The target is a PQQ-like domain-containing protein from Mucilaginibacter.

Target sequence: MKIHRFDIGTYSVEIDCAPPPYNPKSTGNANVYNALYFVESEYRHPSVYQISTFLSDNLLKRILIGAMGGATTVHENSFITEKDRLVICCSDTIFCLQTPDLSLLWKTKADDVTCFQIFKYQSDYIIHGEVEISRLSHNGDILWHQGGADIFTEEFKITDNYIYATDFGYRKYMFDFDGNNIS

Starting binder: REEERERLRALLPKVFKPYISFLRRFFKRKEREAAARRGGVSFSAEDREELREGYEFFVESASYILAELRKLQ

Structure prediction before any mutation:
Amino acid sequence: MKIHRFDIGTYSVEIDCAPPPYNPKSTGNANVYNALYFVESEYRHPSVYQISTFLSDNLLKRILIGAMGGATTVHENSFITEKDRLVICCSDTIFCLQTPDLSLLWKTKADDVTCFQIFKYQSDYIIHGEVEISRLSHNGDILWHQGGADIFTEEFKITDNYIYATDFGYRKYMFDFDGNNIS
Amino acid sequence: REEERERLRALLPKVFKPYISFLRRFFKRKEREAAARRGGVSFSAEDREELREGYEFFVESASYILAELRKLQ
């Protein structure tokens, strides 16, 4: 069971990658949620995260998010914390949640299969997707997206000057932050 | 009716693509491990469980979609 806990200002945030099973058609669920943000209403999601906020160990809000695509877990490069928001990868989708109340600001499908990593760039976000690399605005609009010859499963890093990616066949790609291939 | 059928059919790629990608990544990792060990490939209990879980999720998901499509004939 993988649980991540950290602070945003005066509030604590907890993310559970393996919450108890939840059936929206059941009255016997173990937990009660303030909101459910599922991208598909009648389908089992490969990734479902429980997100909770606390003030001095008192629960403020608890929600579920769920998305389609490849199954994912939470790690240090799969989410970004900002003053008033949490921006997190979940399968093929990026969820932007206002903190501490966990209201949904936006959600964006940023890859055809899986969003592996998210990075902050100026006011925007760079998404390392399995199929594509993309830049999302602060409001979740896709500013550009770029694919390669195969899925981006190998080395990925962001430098001051460019985005470096390596695909399944070890082909190397360099993009500037405006989405131009400069390899 | 017809809209629901199209929605269900659109889910099939969303089940197949991740499973194929999972298999590609899994076996590439095993190939890399074999190269590093020089002793060949071995599948741990954890590897076998990972493969089983992936397969079962795929079969359950695909079966659900096909069953729902059959109901709309």
């Amino acid at each position: 069971m993988k649980i991540h806990r950290f602070d945003i200002g005066t509030y604590s945030v907890e993310i559970d990658c393996a919450p108890p099973p939840y059936n929206p058609k059941s009255t016997g669920n173990a937990n009660v949620y303030n909101a459910l943000y599922f991208v598909e209403s009648e389908y089992r999601h490969p990734s479902v995260y429980q997100i909770s906020t606390f003030l001095s160990d008192n629960l403020l809000k608890r929600i579920l998010i769920g998305a389609m695509g490849g199954a994912t877990t939470v790690h240090e490069n799969s989410f970004i914390t900002e003053k008033d928001r949490l921006v997190i990868c979940c399968s093929d989708t990026i969820f932007c949640l206002q903190t501490p109340d966990l209201s949904l600001l936006w959600k964006t499908k940023a890859d055809d299969v899986t969003c592996f990593q998210i990075f902050k760039y100026q006011s925007d976000y760079i998404i390392h997707g399995e199929v594509e690399i993309s830049r999302l605005s602060h409001n979740g609009d896709i500013l550009w997206h770029q694919g390669g010859a195969d899925i981006f499963t190998e080395e990925f890093k962001i430098t001051d000057n460019y985005i470096y990616a390596t695909d399944f066949g070890y082909r190397k790609y360099m993009f500037d932050f405006d989405g131009n291939n400069i390899s | 009716r017809e809209e629901e059928r199209e929605r269900l059919r659109a889910l099939l790629p969303k089940v197949f693509k991740p499973y194929i990608s999972f298999l590609r990544r899994f076996f590439k990792r095993k190939e890399r491990e074999a190269a590093a060990r020089r002793g060949g490939v071995s599948f741990s209990a954890e590897d076998r469980e990972e493969l089983r879980e992936g397969y079962e999720f795929f079969v359950e998901s695909a079966s659900y979609i096909l069953a729902e499509l059959r109901k709309l004939q």

All structures and binding changes here are computed predictions, not measurements.

The first variant swaps the binder's leucine 11 to phenylalanine and phenylalanine 57 to glutamate. Leu11 rests against target Glu40, and Phe57 against target Arg44 and Pro46. The pair is predicted to destabilize the complex, so the starting design remains the reference. Phe11 also reaches target Tyr43 and Met68, while Glu57 stays against Pro46 and forms a salt bridge with Arg44. These gains may not repay the loss of an aromatic ring at 57.

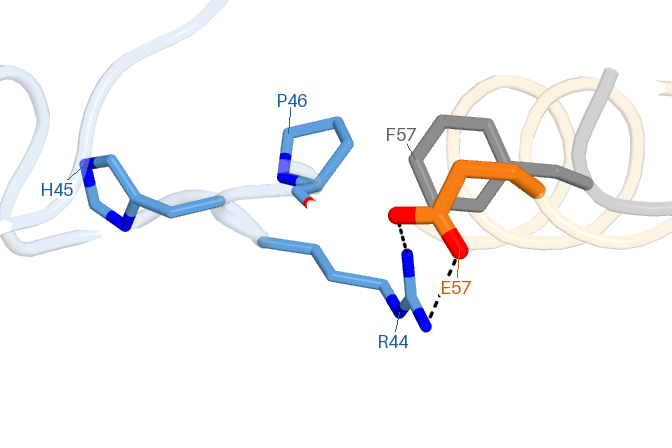
Phenylalanine 57 to glutamate beside target Arg44, His45 and Pro46, with the old side chain gray, the new one orange and target residues blue. Throughout, dashed lines are the polar contacts of just the one model drawn; some don't hold up in repeat predictions, and the text doesn't count them.

Next come glutamate 4 to methionine, valine 15 to phenylalanine and arginine 24 to valine. Glu4 has no steady partner, Val15 touches target Tyr43, and Arg24 pairs with target Asp150 while lying against Phe168. A large destabilization is predicted, with no reliable binding pose. Valine cannot replace arginine's charge or reach, though the other swaps may contribute.

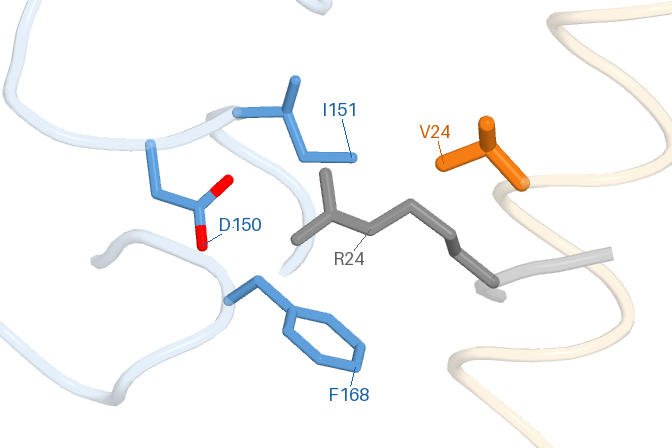
Arginine 24 to valine, with target Asp150, Ile151 and Phe168.

Another variant combines glutamate 4 to aspartate, lysine 17 to arginine and lysine 28 to valine. Glu4 is free, and Lys17 pairs with target Asp112. Lys28 pairs with target Glu154, hydrogen-bonds to the Phe168 backbone and packs against Phe168 and Tyr170. The complex is predicted to be far less stable, and the binder's placement is uncertain. Valine 28 is the likeliest cause, since the other swaps preserve charge.

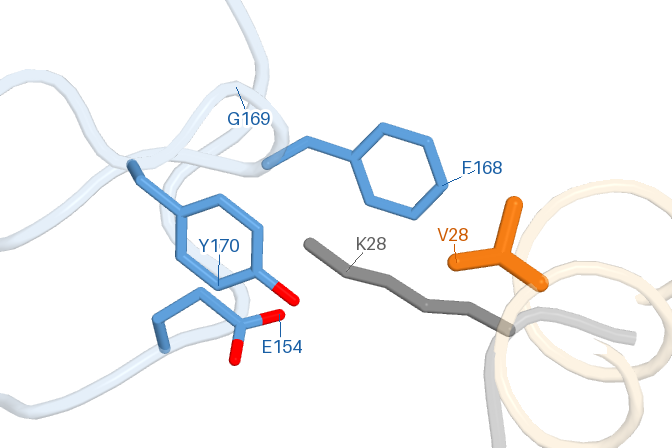
Lysine 28 to valine, with target Glu154, Phe168, Gly169 and Tyr170.

Serine 21 to leucine comes with tyrosine 64 to glutamine. Ser21 hydrogen-bonds to target Glu130, while Tyr64 bonds to the backbone of target Glu42 and leans on Tyr43. Together they are predicted to stabilize the complex, and this variant becomes the reference. Leu21 packs against target Val113, Glu130 and Ile151, and Gln64 keeps the tyrosine's contacts. Elsewhere, binder Lys17 gains contact with Val113, and binder Glu68 hydrogen-bonds to Tyr43. Covering the hydrophobic valine and isoleucine plausibly helps, but neither swap is tested alone.

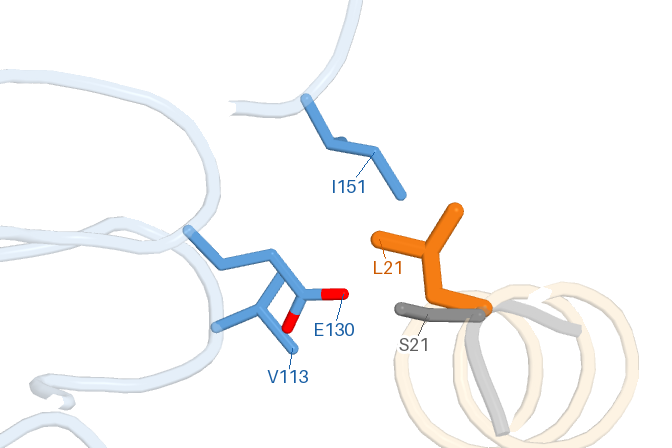
Serine 21 to leucine, with target Val113, Glu130 and Ile151.

On this new reference, the swaps are glutamate 60 to methionine and glutamate 68 to serine. Glu60 forms a salt bridge with target Arg44, and Glu68 bonds to target Tyr43 while sitting near the like-charged Glu42. The prediction is a destabilized complex. Ser68 keeps the hydrogen bond, whereas Met60 merely packs against Arg44, so the missing salt bridge is the more likely cost.

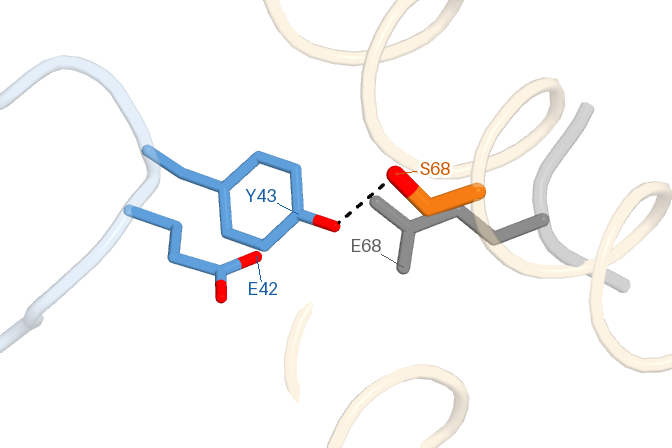
Glutamate 68 to serine, with target Glu42 and Tyr43.

Glutamate 68 to serine returns, now with proline 18 to leucine. Glu68 bonds to target Tyr43, and Pro18 sits against target Gly69 and Val113. This combination is predicted to destabilize the complex greatly, leaving no dependable pose. Because the previous variant still docks with Ser68, suspicion falls on leucine, whose branched bulk may fit poorly against the target's glycine loop.

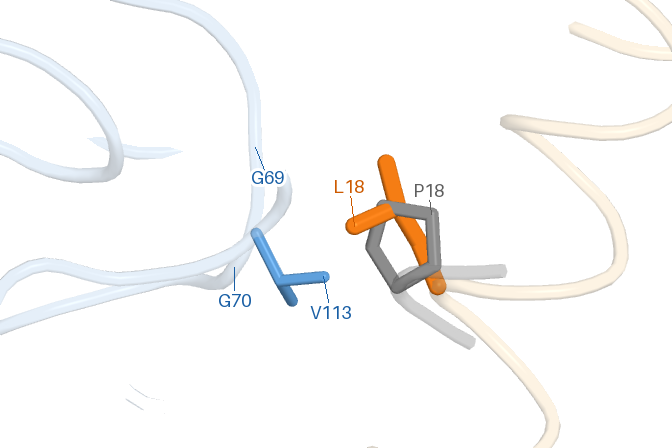
Proline 18 to leucine, with target Gly69, Gly70 and Val113.

The following variant changes leucine 11 to methionine and lysine 28 to phenylalanine. In the reference, Leu11 touches target Tyr43, and Lys28 engages target Glu154, Phe168 and Tyr170. Predicted stability falls sharply. Met11 only grazes target Glu40, and binder residues 64 and 68 lose their hydrogen bonds. Phe28 still packs against both target rings but makes neither the salt bridge nor the backbone bond, suggesting that packing cannot substitute for lysine's charged tip.

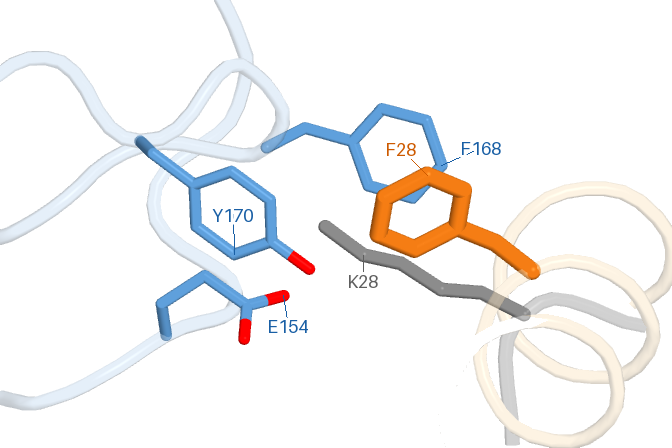
Lysine 28 to phenylalanine, with target Glu154, Phe168 and Tyr170.

Lysine 17 to isoleucine, proline 18 to serine and phenylalanine 57 to isoleucine go in together. On the target, Lys17 contacts Asp112 and Val113, Pro18 contacts Gly69 and Val113, and Phe57 covers Arg44, His45 and Pro46. They are predicted to destabilize the complex severely, and no convincing pose emerges. Losing a charge pair while altering packing on both helices may be too much at once.

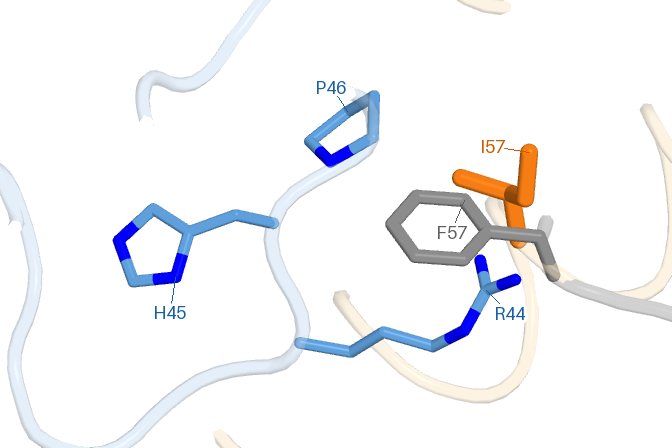
Phenylalanine 57 to isoleucine, with target Arg44, His45 and Pro46.

Along the first helix, a variant makes the swaps proline 18 to isoleucine, leucine 21 to lysine and arginine 25 to histidine. Pro18 meets target Gly69 and Val113, Leu21 meets Val113, Glu130 and Ile151, and Arg25 pairs with Glu130 while touching Thr153. The predicted destabilization is large, and the docking is unresolved. Lysine would bring charge to a partly hydrophobic patch, and the shorter, mostly neutral histidine would probably lose the salt bridge.

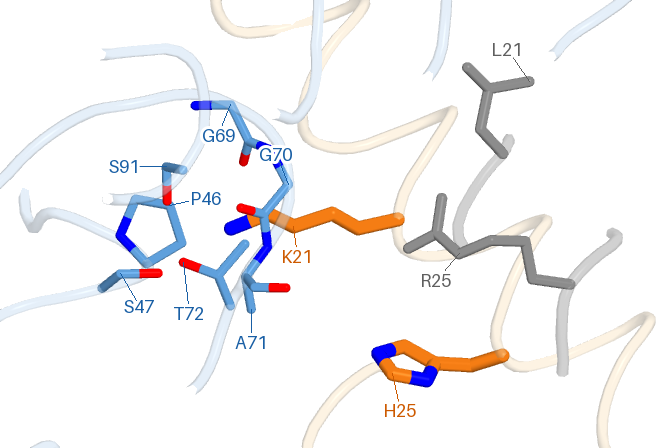
Arginine 25 to histidine and leucine 21 to lysine, laid onto the reference pose, with target Pro46, Ser47, Gly69, Gly70, Ala71, Thr72 and Ser91.

Phenylalanine 57 to glutamate is now paired with glutamine 64 to tyrosine. Phe57 covers target Arg44 through Pro46, and Gln64 contacts target Tyr43 and the Glu42 backbone. A much less stable complex is predicted. Glu57 pairs with Arg44 and touches Pro46 but leaves His45, while Tyr64 keeps the glutamine's contacts. Binder Lys28 loses its salt bridge, and binder Glu68 its hydrogen bond. As in the first variant, an acid appears to be a poor replacement for the ring.

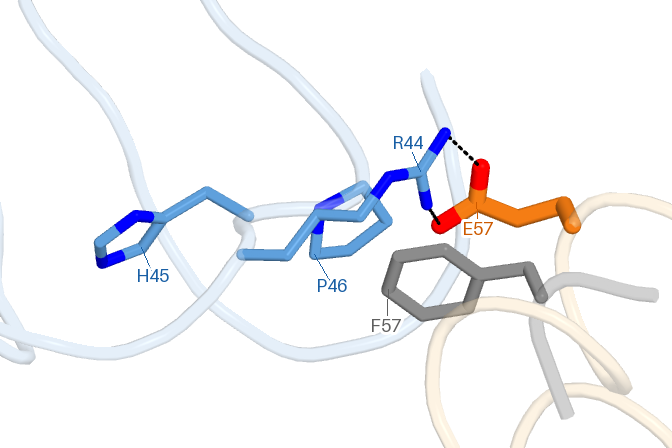
Phenylalanine 57 to glutamate, with target Arg44, His45 and Pro46.

Leucine 8 to isoleucine joins glutamate 60 to isoleucine and glutamate 68 to leucine. Leu8 brushes target Tyr43, Glu60 pairs with target Arg44, and Glu68 bonds to Tyr43. The set is predicted to destabilize the complex heavily. Ile8 remains a marginal contact, while Ile60 and Leu68 pack against the old partners without polar bonds. This part of the target seems to want more than hydrophobic contact.

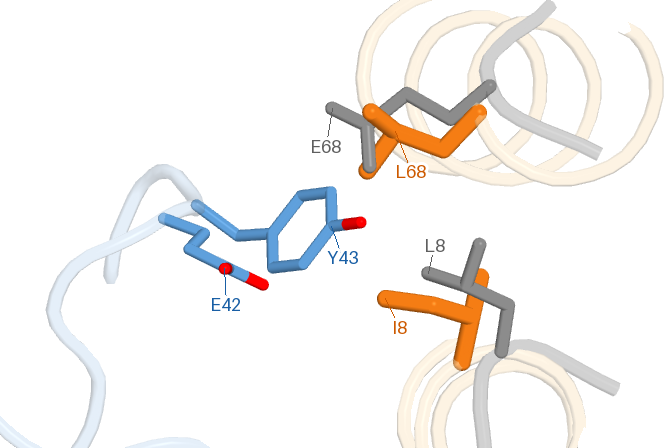
Glutamate 68 to leucine and leucine 8 to isoleucine, with target Glu42 and Tyr43.

The next swaps are arginine 24 to serine, isoleucine 65 to aspartate and glutamate 68 to serine. Arg24 engages target Asp150 and Phe168, while Ile65 and Glu68 both meet target Tyr43. The complex is predicted to lose much of its stability, with no trustworthy pose. Serine 24 is probably too short to reach Asp150, and aspartate 65 would put a charge where a hydrophobic side chain meets the tyrosine ring.

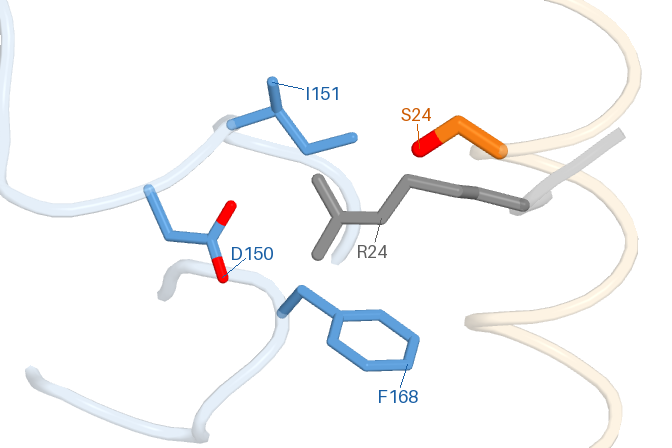
Arginine 24 to serine, with target Asp150, Ile151 and Phe168.

Arginine 24 to tyrosine is tried with glutamate 68 to tyrosine, replacing the partners of target Asp150 and Phe168 at one site and Tyr43 at the other. Strong destabilization is predicted. Tyr24 hydrogen-bonds to Asp150 and packs against target Ile151 and Phe168, but binder Lys28 loses its salt bridge and backbone bond. Tyr68 hardly reaches target Glu42 and Tyr43. The ring at 24 may both weaken the hold on Asp150 and disturb the neighboring lysine.

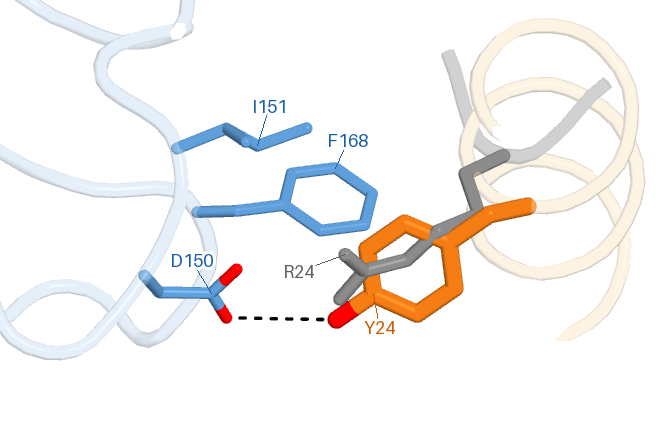
Arginine 24 to tyrosine, with target Asp150, Ile151 and Phe168.

Another set is proline 18 to glycine, arginine 25 to isoleucine and glutamate 60 to leucine. Pro18 touches target Gly69 and Val113, Arg25 contacts target Glu130 and Thr153, and Glu60 pairs with target Arg44. These are predicted to leave the complex far less stable and without a well-defined pose. Removing charge pairs from both helices is a plausible cause, and glycine also offers little to pack with.

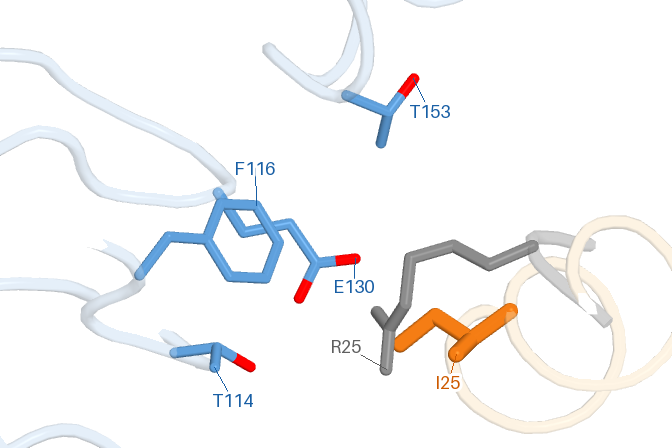
Arginine 25 to isoleucine, laid onto the reference pose, with target Thr114, Phe116, Glu130 and Thr153.

Leucine 8 to alanine accompanies proline 18 to glutamate. Leu8 lies at the edge of target Tyr43, and Pro18 against target Gly69 and Val113. The variant is predicted to destabilize the complex. Both new residues keep those contacts, so proline is not essential for a modelled pose. Binder Lys28 loses its salt bridge and binder Glu68 its hydrogen bond, but the local contacts do not explain why.

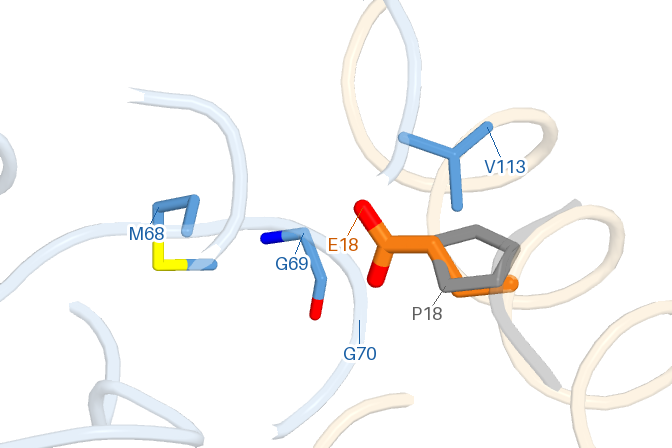
Proline 18 to glutamate, with target Met68, Gly69, Gly70 and Val113.

Leucine 21 to serine and glutamine 64 to tyrosine restore the starting residues, alongside phenylalanine 57 to glutamine. On the target, Leu21 covers Val113, Glu130 and Ile151, Gln64 meets Glu42 and Tyr43, and Phe57 spans Arg44 through Pro46. A steep drop in stability is predicted. Ser21 only hydrogen-bonds to Glu130, Tyr64 keeps the existing contacts, and Gln57 touches just Pro46, bonding to its backbone. New hydrogen bonds apparently do not make up for the lost packing.

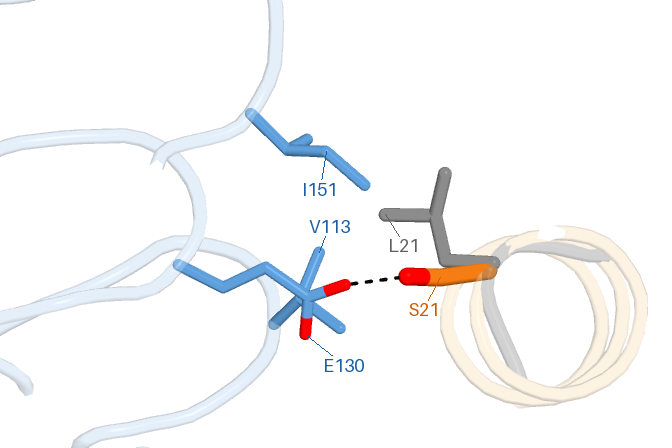
Leucine 21 to serine, with target Val113, Glu130 and Ile151.

Arginine 24 to glutamate comes with glutamate 68 to leucine. Arg24 pairs with target Asp150 beside Phe168, and Glu68 bonds to target Tyr43. The two are predicted to destabilize the complex greatly, and the binder finds no settled position. An earlier variant docks with Leu68, which points toward repulsion between Glu24 and Asp150.

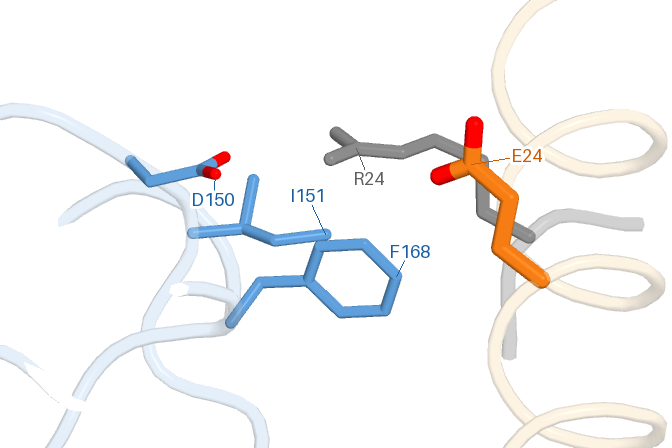
Arginine 24 to glutamate, with target Asp150, Ile151 and Phe168.

A further variant combines arginine 38 to glycine, alanine 62 to serine and glutamate 68 to aspartate. Arg38, in the binder's loop, and Ala62, in its second helix, have no steady target contact. Glu68 bonds to target Tyr43 near Glu42. The swaps are predicted to stabilize the complex, making this the reference. Asp68 both bonds to and packs against Tyr43, and its shorter side chain may ease repulsion from Glu42. Binder Leu8 now packs on Tyr43 and binder Arg7 gains a salt bridge to target Glu40, although Gln64 loses its backbone bond and binder Glu4 nears Glu42. Gly38 and Ser62 remain out of contact but could help indirectly.

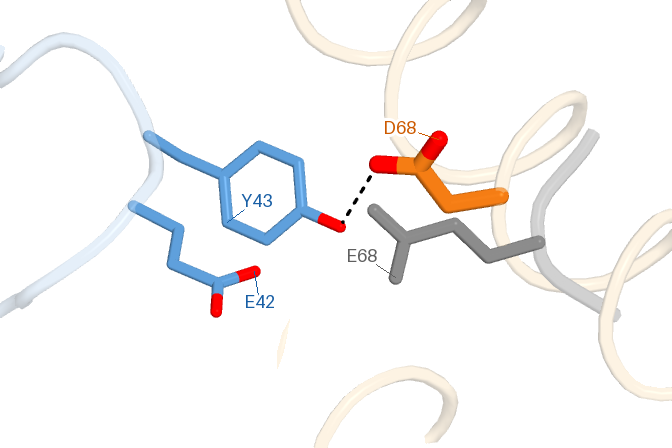
Glutamate 68 to aspartate, with target Glu42 and Tyr43.

This variant is the best overall, carrying Leu21, Gly38, Ser62, Gln64 and Asp68. It has a confidently modelled interface and is predicted to form a far more stable complex than the starting design.

Final binder: REEERERLRALLPKVFKPYILFLRRFFKRKEREAAARGGGVSFSAEDREELREGYEFFVESSSQILADLRKLQ

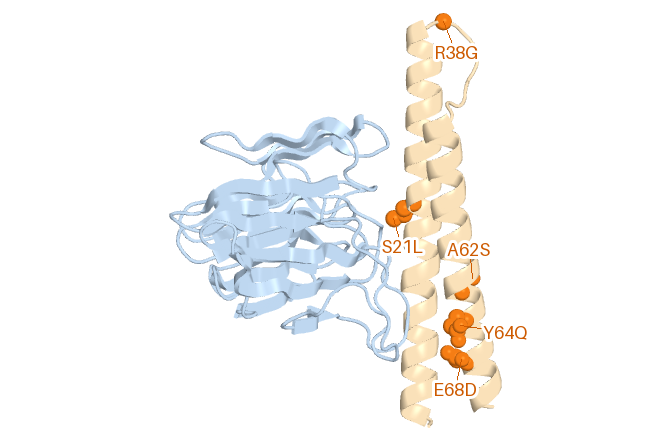
The whole final complex, with the target pale blue, the binder pale orange and side chains that differ from the start as orange spheres.

The predictions favor a first helix that presents long, positive side chains to the target's acids: Arg7 to Glu40 and Glu42, Lys17 to Asp112, Arg24 to Asp150, Arg25 to Glu130, and Lys28 and Arg32 to Glu154. Binder residues 24 and 28 also pack against target Phe168. Among these charges, the favored design has a compact proline at 18, against target Gly69 and Gly70, and a hydrophobic leucine at 21, over target Val113 and Ile151.

On the second helix, the predictions favor an aromatic ring at 57 over target Arg44 through Pro46, and an acid at 60 to pair with Arg44. Target Tyr43 is best surrounded by binder Leu8, Leu11, Gln64 and Ile65, with a short, hydrogen-bonding aspartate at 68.

They disfavor removing the positive charge at 24, 25 or 28, replacing Pro18 or Phe57, and putting hydrophobic residues at 60 or 68. Every variant changes several positions, so these preferences are inferences from combinations.